# Side-chain substitutions in a nanobody directed at a bacterial toxin-antitoxin repressor

The target is a cytotoxic translational repressor of a bacterial toxin-antitoxin stability system: MQSSRRVLFTQEFKRNIKNLAKKYRSIRADLTPYITQLENGELPGDQIPGIEQHVYKVRVPNQSAGKGKRGGFRMIYYLKLKEEIILLSMYSKTIKTDISIEEITQIIKNNS

The starting nanobody has the sequence: EVQLVESGGGLVQAGGSLRLSCVASGIDISDNTMAWYRQPPGNERDWVATINLVTTRYADSVKGRFTVSRDNAKNTLYLQMNSLEPEDTATYYCWDWDNNIWGQGTLVTVSS

The site spans strand residues Arg6 to Phe9 of the target and helical residues from Lys14 to Asn40. The nanobody's CDR1 (including positions 31 and 32) faces target Lys14 and Lys18, its CDR2 (52 to 59) lies near target Phe9, Ile35 and Glu39, and its CDR3 (95 to 100) reaches the strand. Numbering is sequential along each chain, and all substitutions are in the nanobody. Every structure and outcome here is a prediction, not a measurement.

1. One would expect the tryptophan 95 to glutamate mutant to bind far more tightly than the starting design. The tryptophan only grazes target Arg6, whereas the glutamate forms a salt bridge with it. Pairing these charges probably outweighs the contact lost between nanobody Trp97 and target Val7. This mutant becomes the current lead.

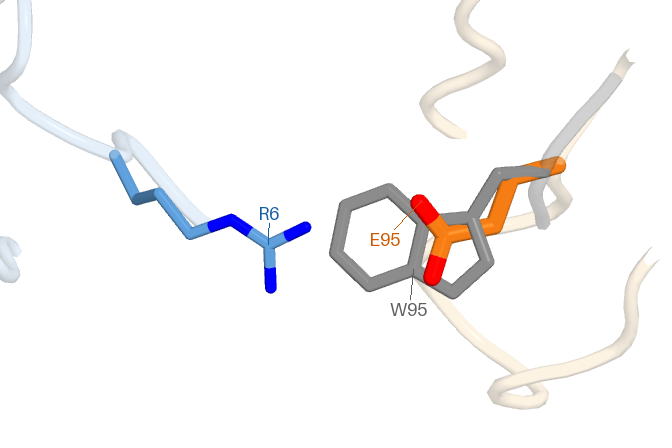
Tryptophan 95 to glutamate beside Arg6, with the old side chain gray, the new one orange and the target blue. Dashes in these pictures mark polar contacts in a single prediction; only those that persist from model to model count as bonds in the text.

2. The predicted effect on affinity of aspartate 31 to proline, threonine 55 to glycine, arginine 57 to proline and aspartate 98 to glutamine is strongly detrimental. The mutant cannot be placed reliably on the target. The original side chains pair with target Lys18, Glu39 and Lys14, so their loss is a plausible cause, as is distortion of the loops by proline and glycine.

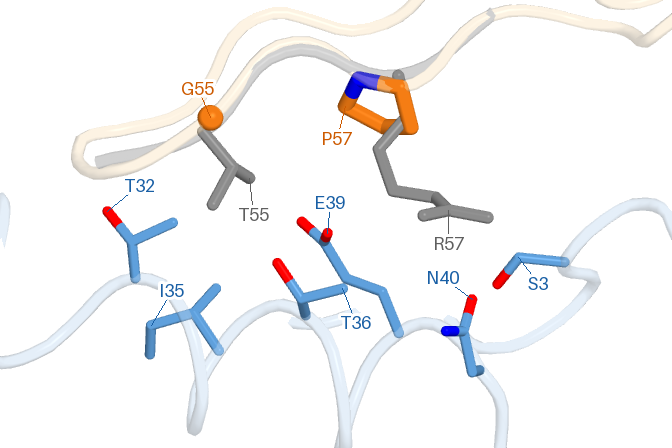
Arginine 57 to proline and threonine 55 to glycine, overlaid on the earlier pose near target Thr32, Ile35, Glu39 and Asn40.

3. After leucine 53 to isoleucine, arginine 57 to lysine and alanine 59 to leucine, the predicted affinity is higher. Ile53 keeps the contacts with target Phe9, Lys14 and Arg28. Lys57 trades a salt bridge with target Glu39 for a hydrogen bond to its backbone. Leu59 rests against target Gln2, which alanine hardly reaches, while nanobody Trp47 and Asp60 gain contacts with target Ser4 and Gln2, respectively. Closer contact with this N-terminal loop may explain the gain, and all three substitutions are carried forward.

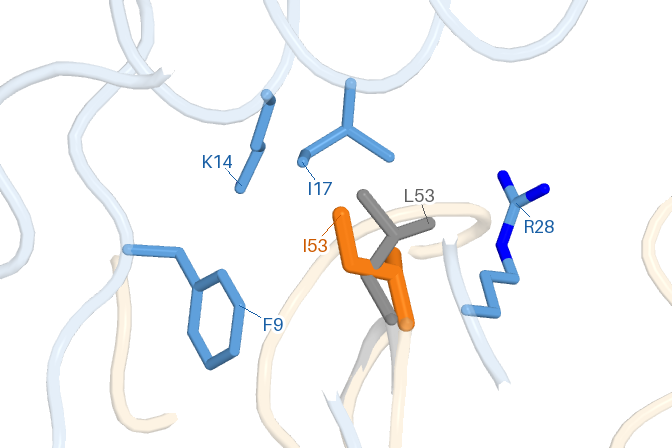
Leucine 53 to isoleucine among target Phe9, Lys14, Ile17 and Arg28.

4. Following valine 54 to serine, threonine 55 to isoleucine and tryptophan 97 to phenylalanine, the modelled complex is much less stable. Valine nestles among target Phe9, Leu31, Thr32 and Ile35, but the small, polar serine retains only Ile35. Ile55 cannot hydrogen-bond to target Glu39, and that bond from nanobody Asn52 also disappears. Phe97 shifts from target Arg6 to Arg5. Poorer filling of the hydrophobic patch is one likely contributor.

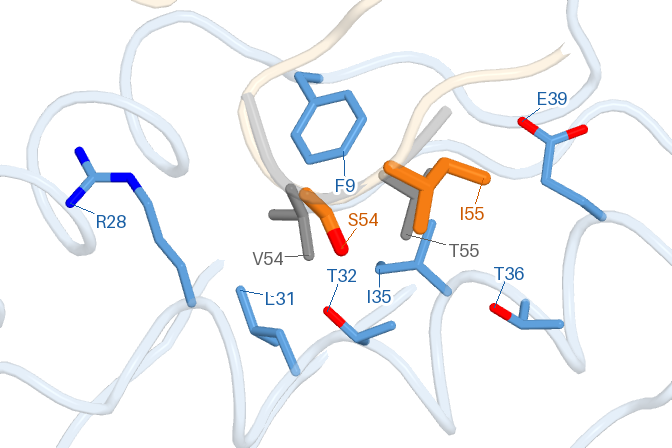
Valine 54 to serine and threonine 55 to isoleucine near target Phe9, Leu31, Ile35 and Glu39.

5. With isoleucine 53 to glutamate, valine 54 to alanine and leucine 59 to phenylalanine, predicted binding drops sharply. No dependable binding arrangement emerges. The first two substitutions put a charge beside target Phe9 and shrink its other nonpolar partner, which may leave the patch poorly covered.

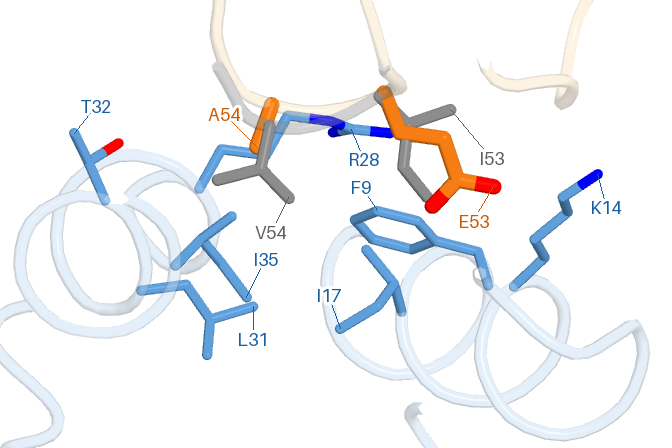
Valine 54 to alanine and isoleucine 53 to glutamate, overlaid on the earlier pose around target Phe9, Ile17 and Leu31.

6. One would expect a mutant combining aspartate 31 to tryptophan, asparagine 32 to tryptophan, isoleucine 53 to phenylalanine and lysine 57 to histidine to bind far more weakly than the current lead. Its position on the target is uncertain. Bulky rings replace the small polar groups that engage target Lys14 and Lys18, so both crowding and lost pairing are possible.

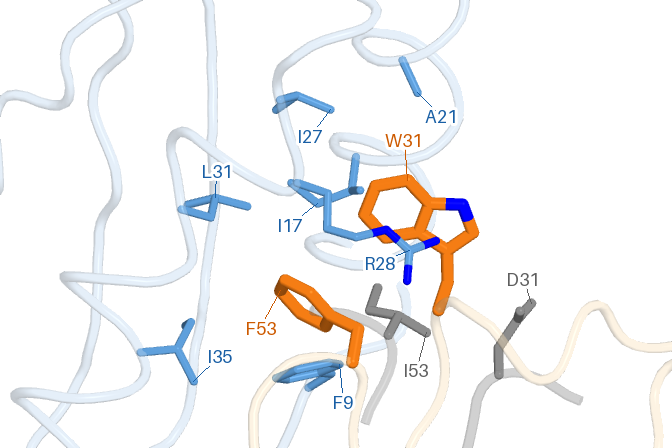
Isoleucine 53 to phenylalanine and aspartate 31 to tryptophan, with target Phe9, Ile17, Ala21 and Arg28.

7. For lysine 57 to glutamine, essentially no effect on affinity is expected. Glutamine still lies against target Glu39, and exchanges the hydrogen bonds to Asn40 and the Glu39 backbone for one to target Ser4. A positive charge thus seems dispensable here. The current lead keeps its lysine.

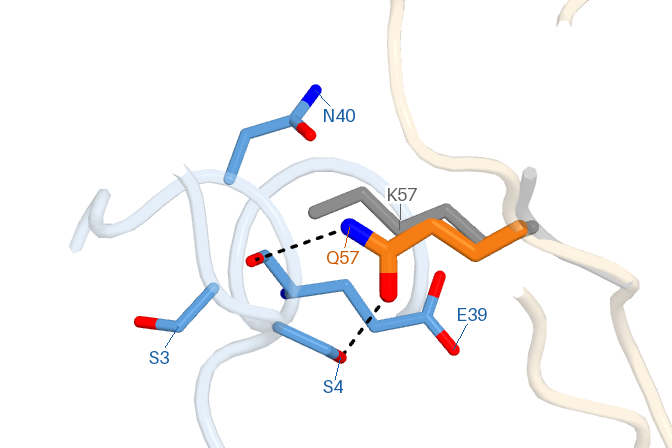
Lysine 57 to glutamine among target Ser3, Ser4, Glu39 and Asn40.

8. After aspartate 31 to glutamate, lysine 57 to serine and glutamate 95 to tryptophan, the computed affinity is much lower. Glu31 preserves the contacts with target Lys14 and Lys18, but the short Ser57 scarcely reaches target Glu39. Trp95 leans on target Arg6 without offering it a counter-charge. This reverses the substitution in mutant 1 and probably accounts for much of the decline.

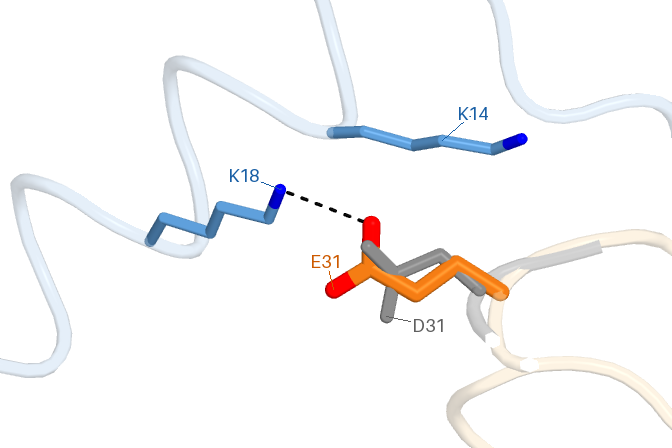
Aspartate 31 to glutamate beside target Lys14 and Lys18.

9. Following asparagine 100 to arginine, the modelled complex is about equally stable. The asparagine brushes target Arg6, and the arginine makes similarly marginal contact with target Leu8 and Glu84, forming no salt bridge. The current lead is unchanged.

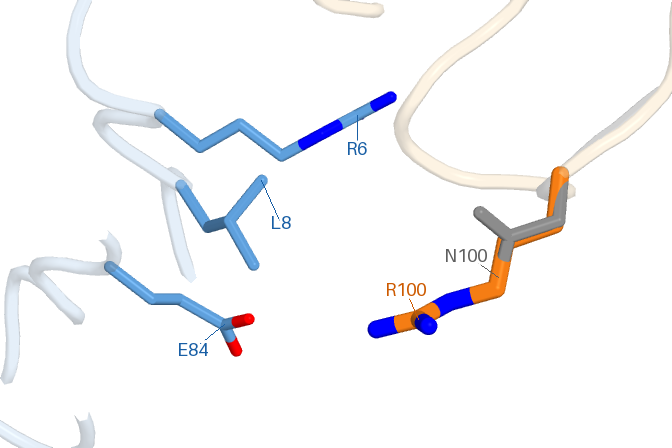
Asparagine 100 to arginine near target Arg6, Leu8 and Glu84.

10. With serine 30 to aspartate, threonine 55 to histidine, asparagine 99 to threonine and asparagine 100 to arginine, predicted binding rises. His55 gives up contact with target Ile35 but keeps Thr32 and the hydrogen bond to Glu39. Arg100 now forms a salt bridge with target Glu84, and nanobody Asp31 gains one with target Lys14 in place of a backbone hydrogen bond. Asp30 only skims target Lys18, and Thr99 has no lasting contact. The added charge pairs may help, though Arg100 alone brought no predicted gain. All four substitutions enter the current lead.

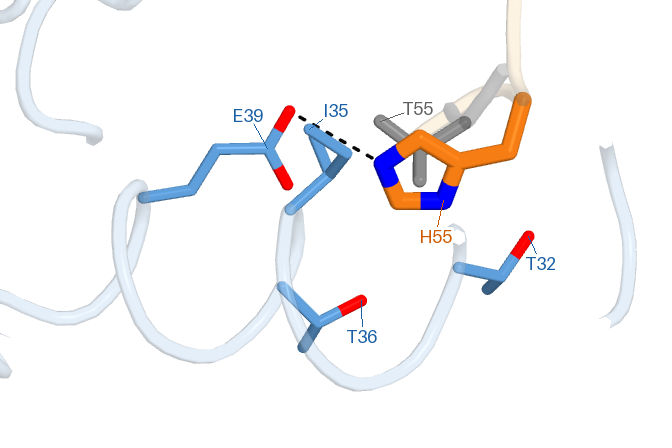
Threonine 55 to histidine beside target Thr32, Ile35, Thr36 and Glu39.

11. One would expect the isoleucine 53 to arginine mutant to bind far more weakly than the current lead. Isoleucine sits against target Phe9, Lys14, Ile17 and Lys18, whereas the mutant finds no convincing placement. A long, positive side chain probably suits neither the nonpolar surface nor the basic residues around it.

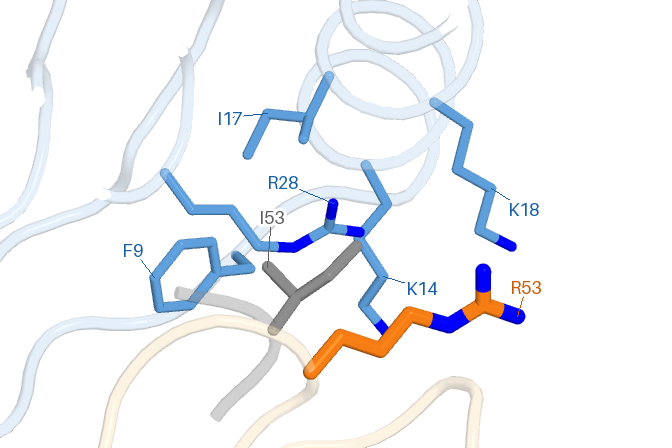
Isoleucine 53 to arginine, overlaid on the earlier pose among target Phe9, Lys14, Ile17, Lys18 and Arg28.

12. The predicted effect on affinity of aspartate 31 to glutamate, valine 54 to alanine and tyrosine 58 to glutamine is strongly detrimental. Glu31 leaves target Lys14 and Lys18 for Arg28, and nanobody Ile53 also loses both lysines. Ala54 trades the valine's hydrophobic contacts for a backbone hydrogen bond to target Thr32, while position 58 remains peripheral. Since Glu31 holds its place in mutant 8, the smaller residue at 54 may be what unsettles the interface.

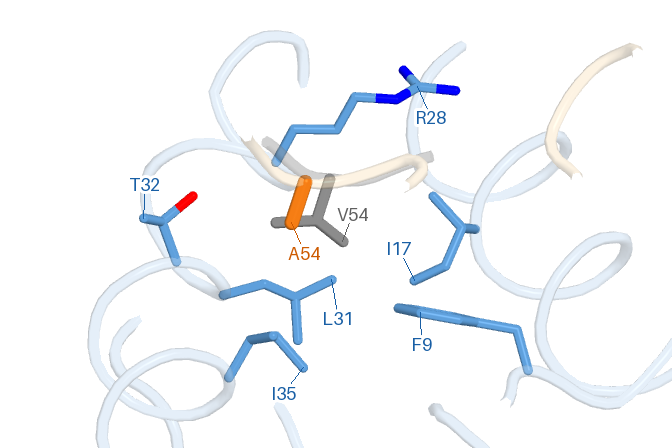
Valine 54 to alanine facing target Phe9, Leu31, Thr32 and Ile35.

13. After aspartate 30 to asparagine, the predicted affinity is about the same. The faint contact with target Lys18 vanishes, and nanobody Asp31 returns from a salt bridge to a backbone hydrogen bond with target Lys14. Neither this charge nor that particular bridge appears decisive. Asp30 stays in the current lead.

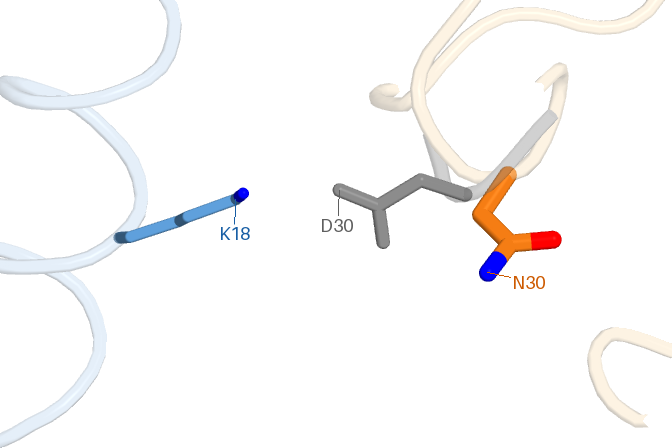
Aspartate 30 to asparagine near target Lys18.

14. Following asparagine 52 to arginine, isoleucine 53 to valine, valine 54 to tyrosine and leucine 59 to phenylalanine, the modelled complex is much less stable. Its geometry is too uncertain to assign contacts. Nanobody residues 52 to 54 all adjoin target Phe9 in the current lead, and arginine and tyrosine may be too large for that space.

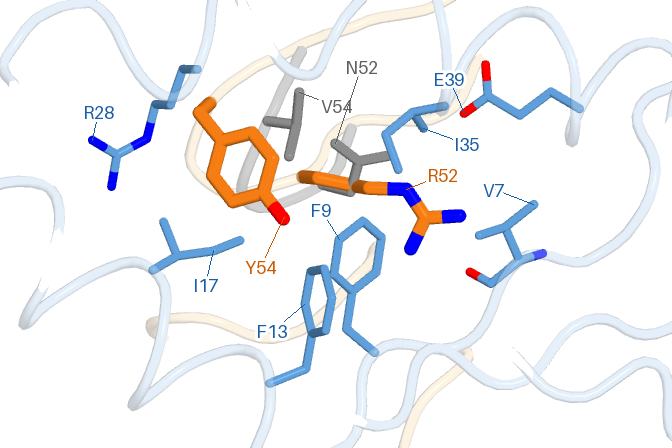
Valine 54 to tyrosine and asparagine 52 to arginine, overlaid on the earlier pose near target Phe9, Ile35 and Glu39.

15. With valine 54 to threonine, leucine 59 to phenylalanine, tryptophan 97 to phenylalanine and arginine 100 to methionine, predicted binding drops steeply. Threonine resembles valine in shape but carries a hydroxyl, and it loses target Phe9 and Thr32. Met100 forfeits the salt bridge with target Glu84. Both phenylalanines keep their predecessors' partners, although nanobody Trp47 parts from target Ser3 and Ser4. These losses cannot be weighed separately.

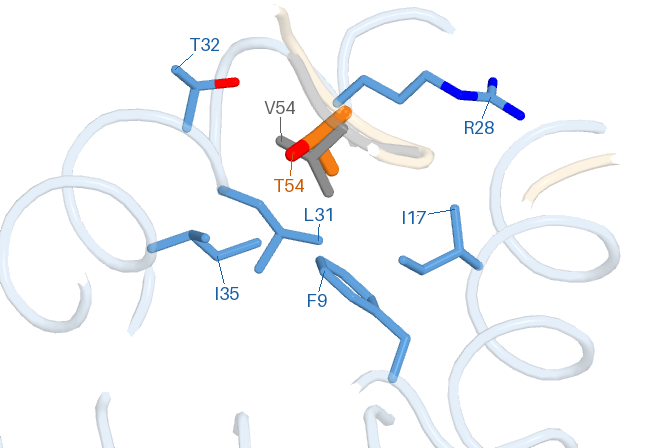
Valine 54 to threonine among target Phe9, Arg28, Leu31 and Ile35.

16. One would expect a mutant combining isoleucine 53 to phenylalanine, aspartate 98 to phenylalanine and arginine 100 to tyrosine to bind far more weakly than the current lead. Phe53 occupies the same site but loses the backbone hydrogen bond to target Arg28. Phe98 abandons the salt bridge with target Lys14, as does nanobody Asp31, and Tyr100 offers target Glu84 only a hydrogen bond. Leaving Lys14 without an acidic partner may be especially costly.

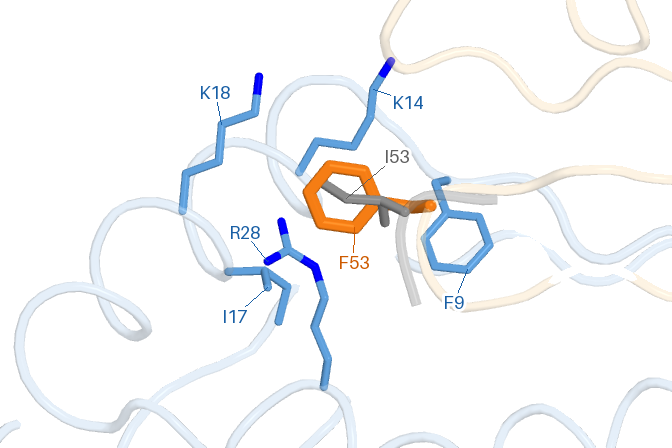
Isoleucine 53 to phenylalanine among target Phe9, Lys14, Ile17, Lys18 and Arg28.

17. The predicted effect on affinity of histidine 55 to phenylalanine is detrimental. The new ring touches target Thr32, Ile35 and Glu39 but cannot hydrogen-bond to the glutamate, and nanobody Asn52 loses its bond to it too. Gains elsewhere, including a salt bridge from nanobody Lys57 to Glu39, apparently do not compensate.

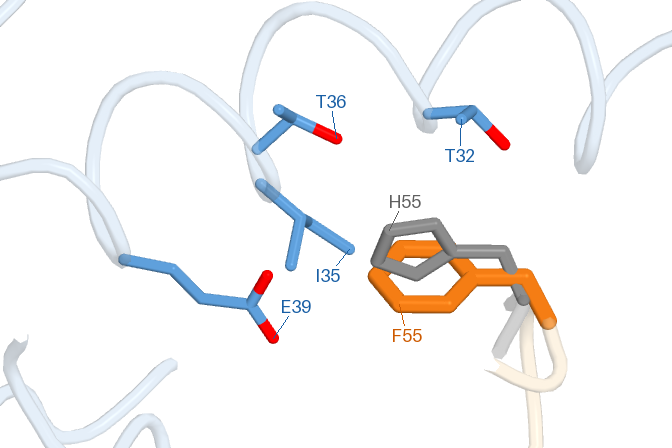
Histidine 55 to phenylalanine beside target Thr32, Ile35, Thr36 and Glu39.

18. After histidine 55 to isoleucine, the computed affinity is lower. Isoleucine spreads across target Thr32, Ile35, Thr36 and Glu39, but the hydrogen bond to Glu39 is again missing, and some neighbouring contacts lapse. Together with mutant 17, this suggests that a hydrogen-bond donor is worth more here than extra nonpolar contact.

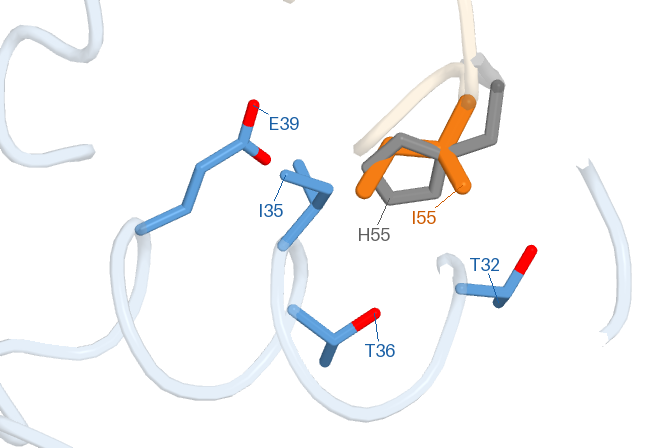
Histidine 55 to isoleucine beside target Thr32, Ile35, Thr36 and Glu39.

The best design overall is mutant 10, which retains the substitutions of mutants 1 and 3 and is predicted to bind far more tightly than the start: EVQLVESGGGLVQAGGSLRLSCVASGIDIDDNTMAWYRQPPGNERDWVATINIVHTKYLDSVKGRFTVSRDNAKNTLYLQMNSLEPEDTATYYCEDWDTRIWGQGTLVTVSS

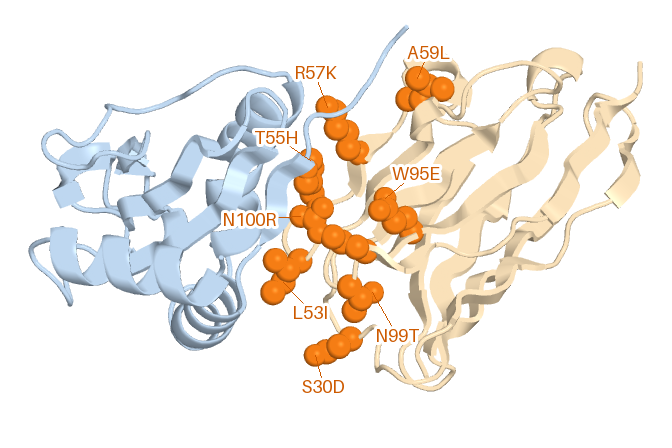
The final complex, with the target pale blue, the nanobody pale orange and side chains that differ from the start as orange spheres.

The predictions favor a compact hydrophobic centre surrounded by matched polar groups. Nanobody Ile53 and Val54 cover the patch formed by target Phe9, Ile17, Leu31 and Ile35, and medium-sized aliphatic side chains appear to suit it. Target Glu39 calls for hydrogen-bond donors, supplied by nanobody Asn52 and His55, while position 57 accepts a long polar residue, charged or not.

The best-supported charge pair is nanobody Glu95 with target Arg6, beside which nanobody Trp97 covers the strand. Acidic residues at 31 and 98 meet the target's basic helix at Lys14 and Lys18. Nanobody Arg100 opposite target Glu84, and Leu59 against target Gln2, are favored only as parts of combined changes.

The predictions argue against arginine at 53, a nonpolar residue at 55 and tryptophan at 95. Less directly, since the evidence comes from combined substitutions, they discourage shrinking, enlarging or adding polarity to Val54, and removing the acids that face the target's lysines.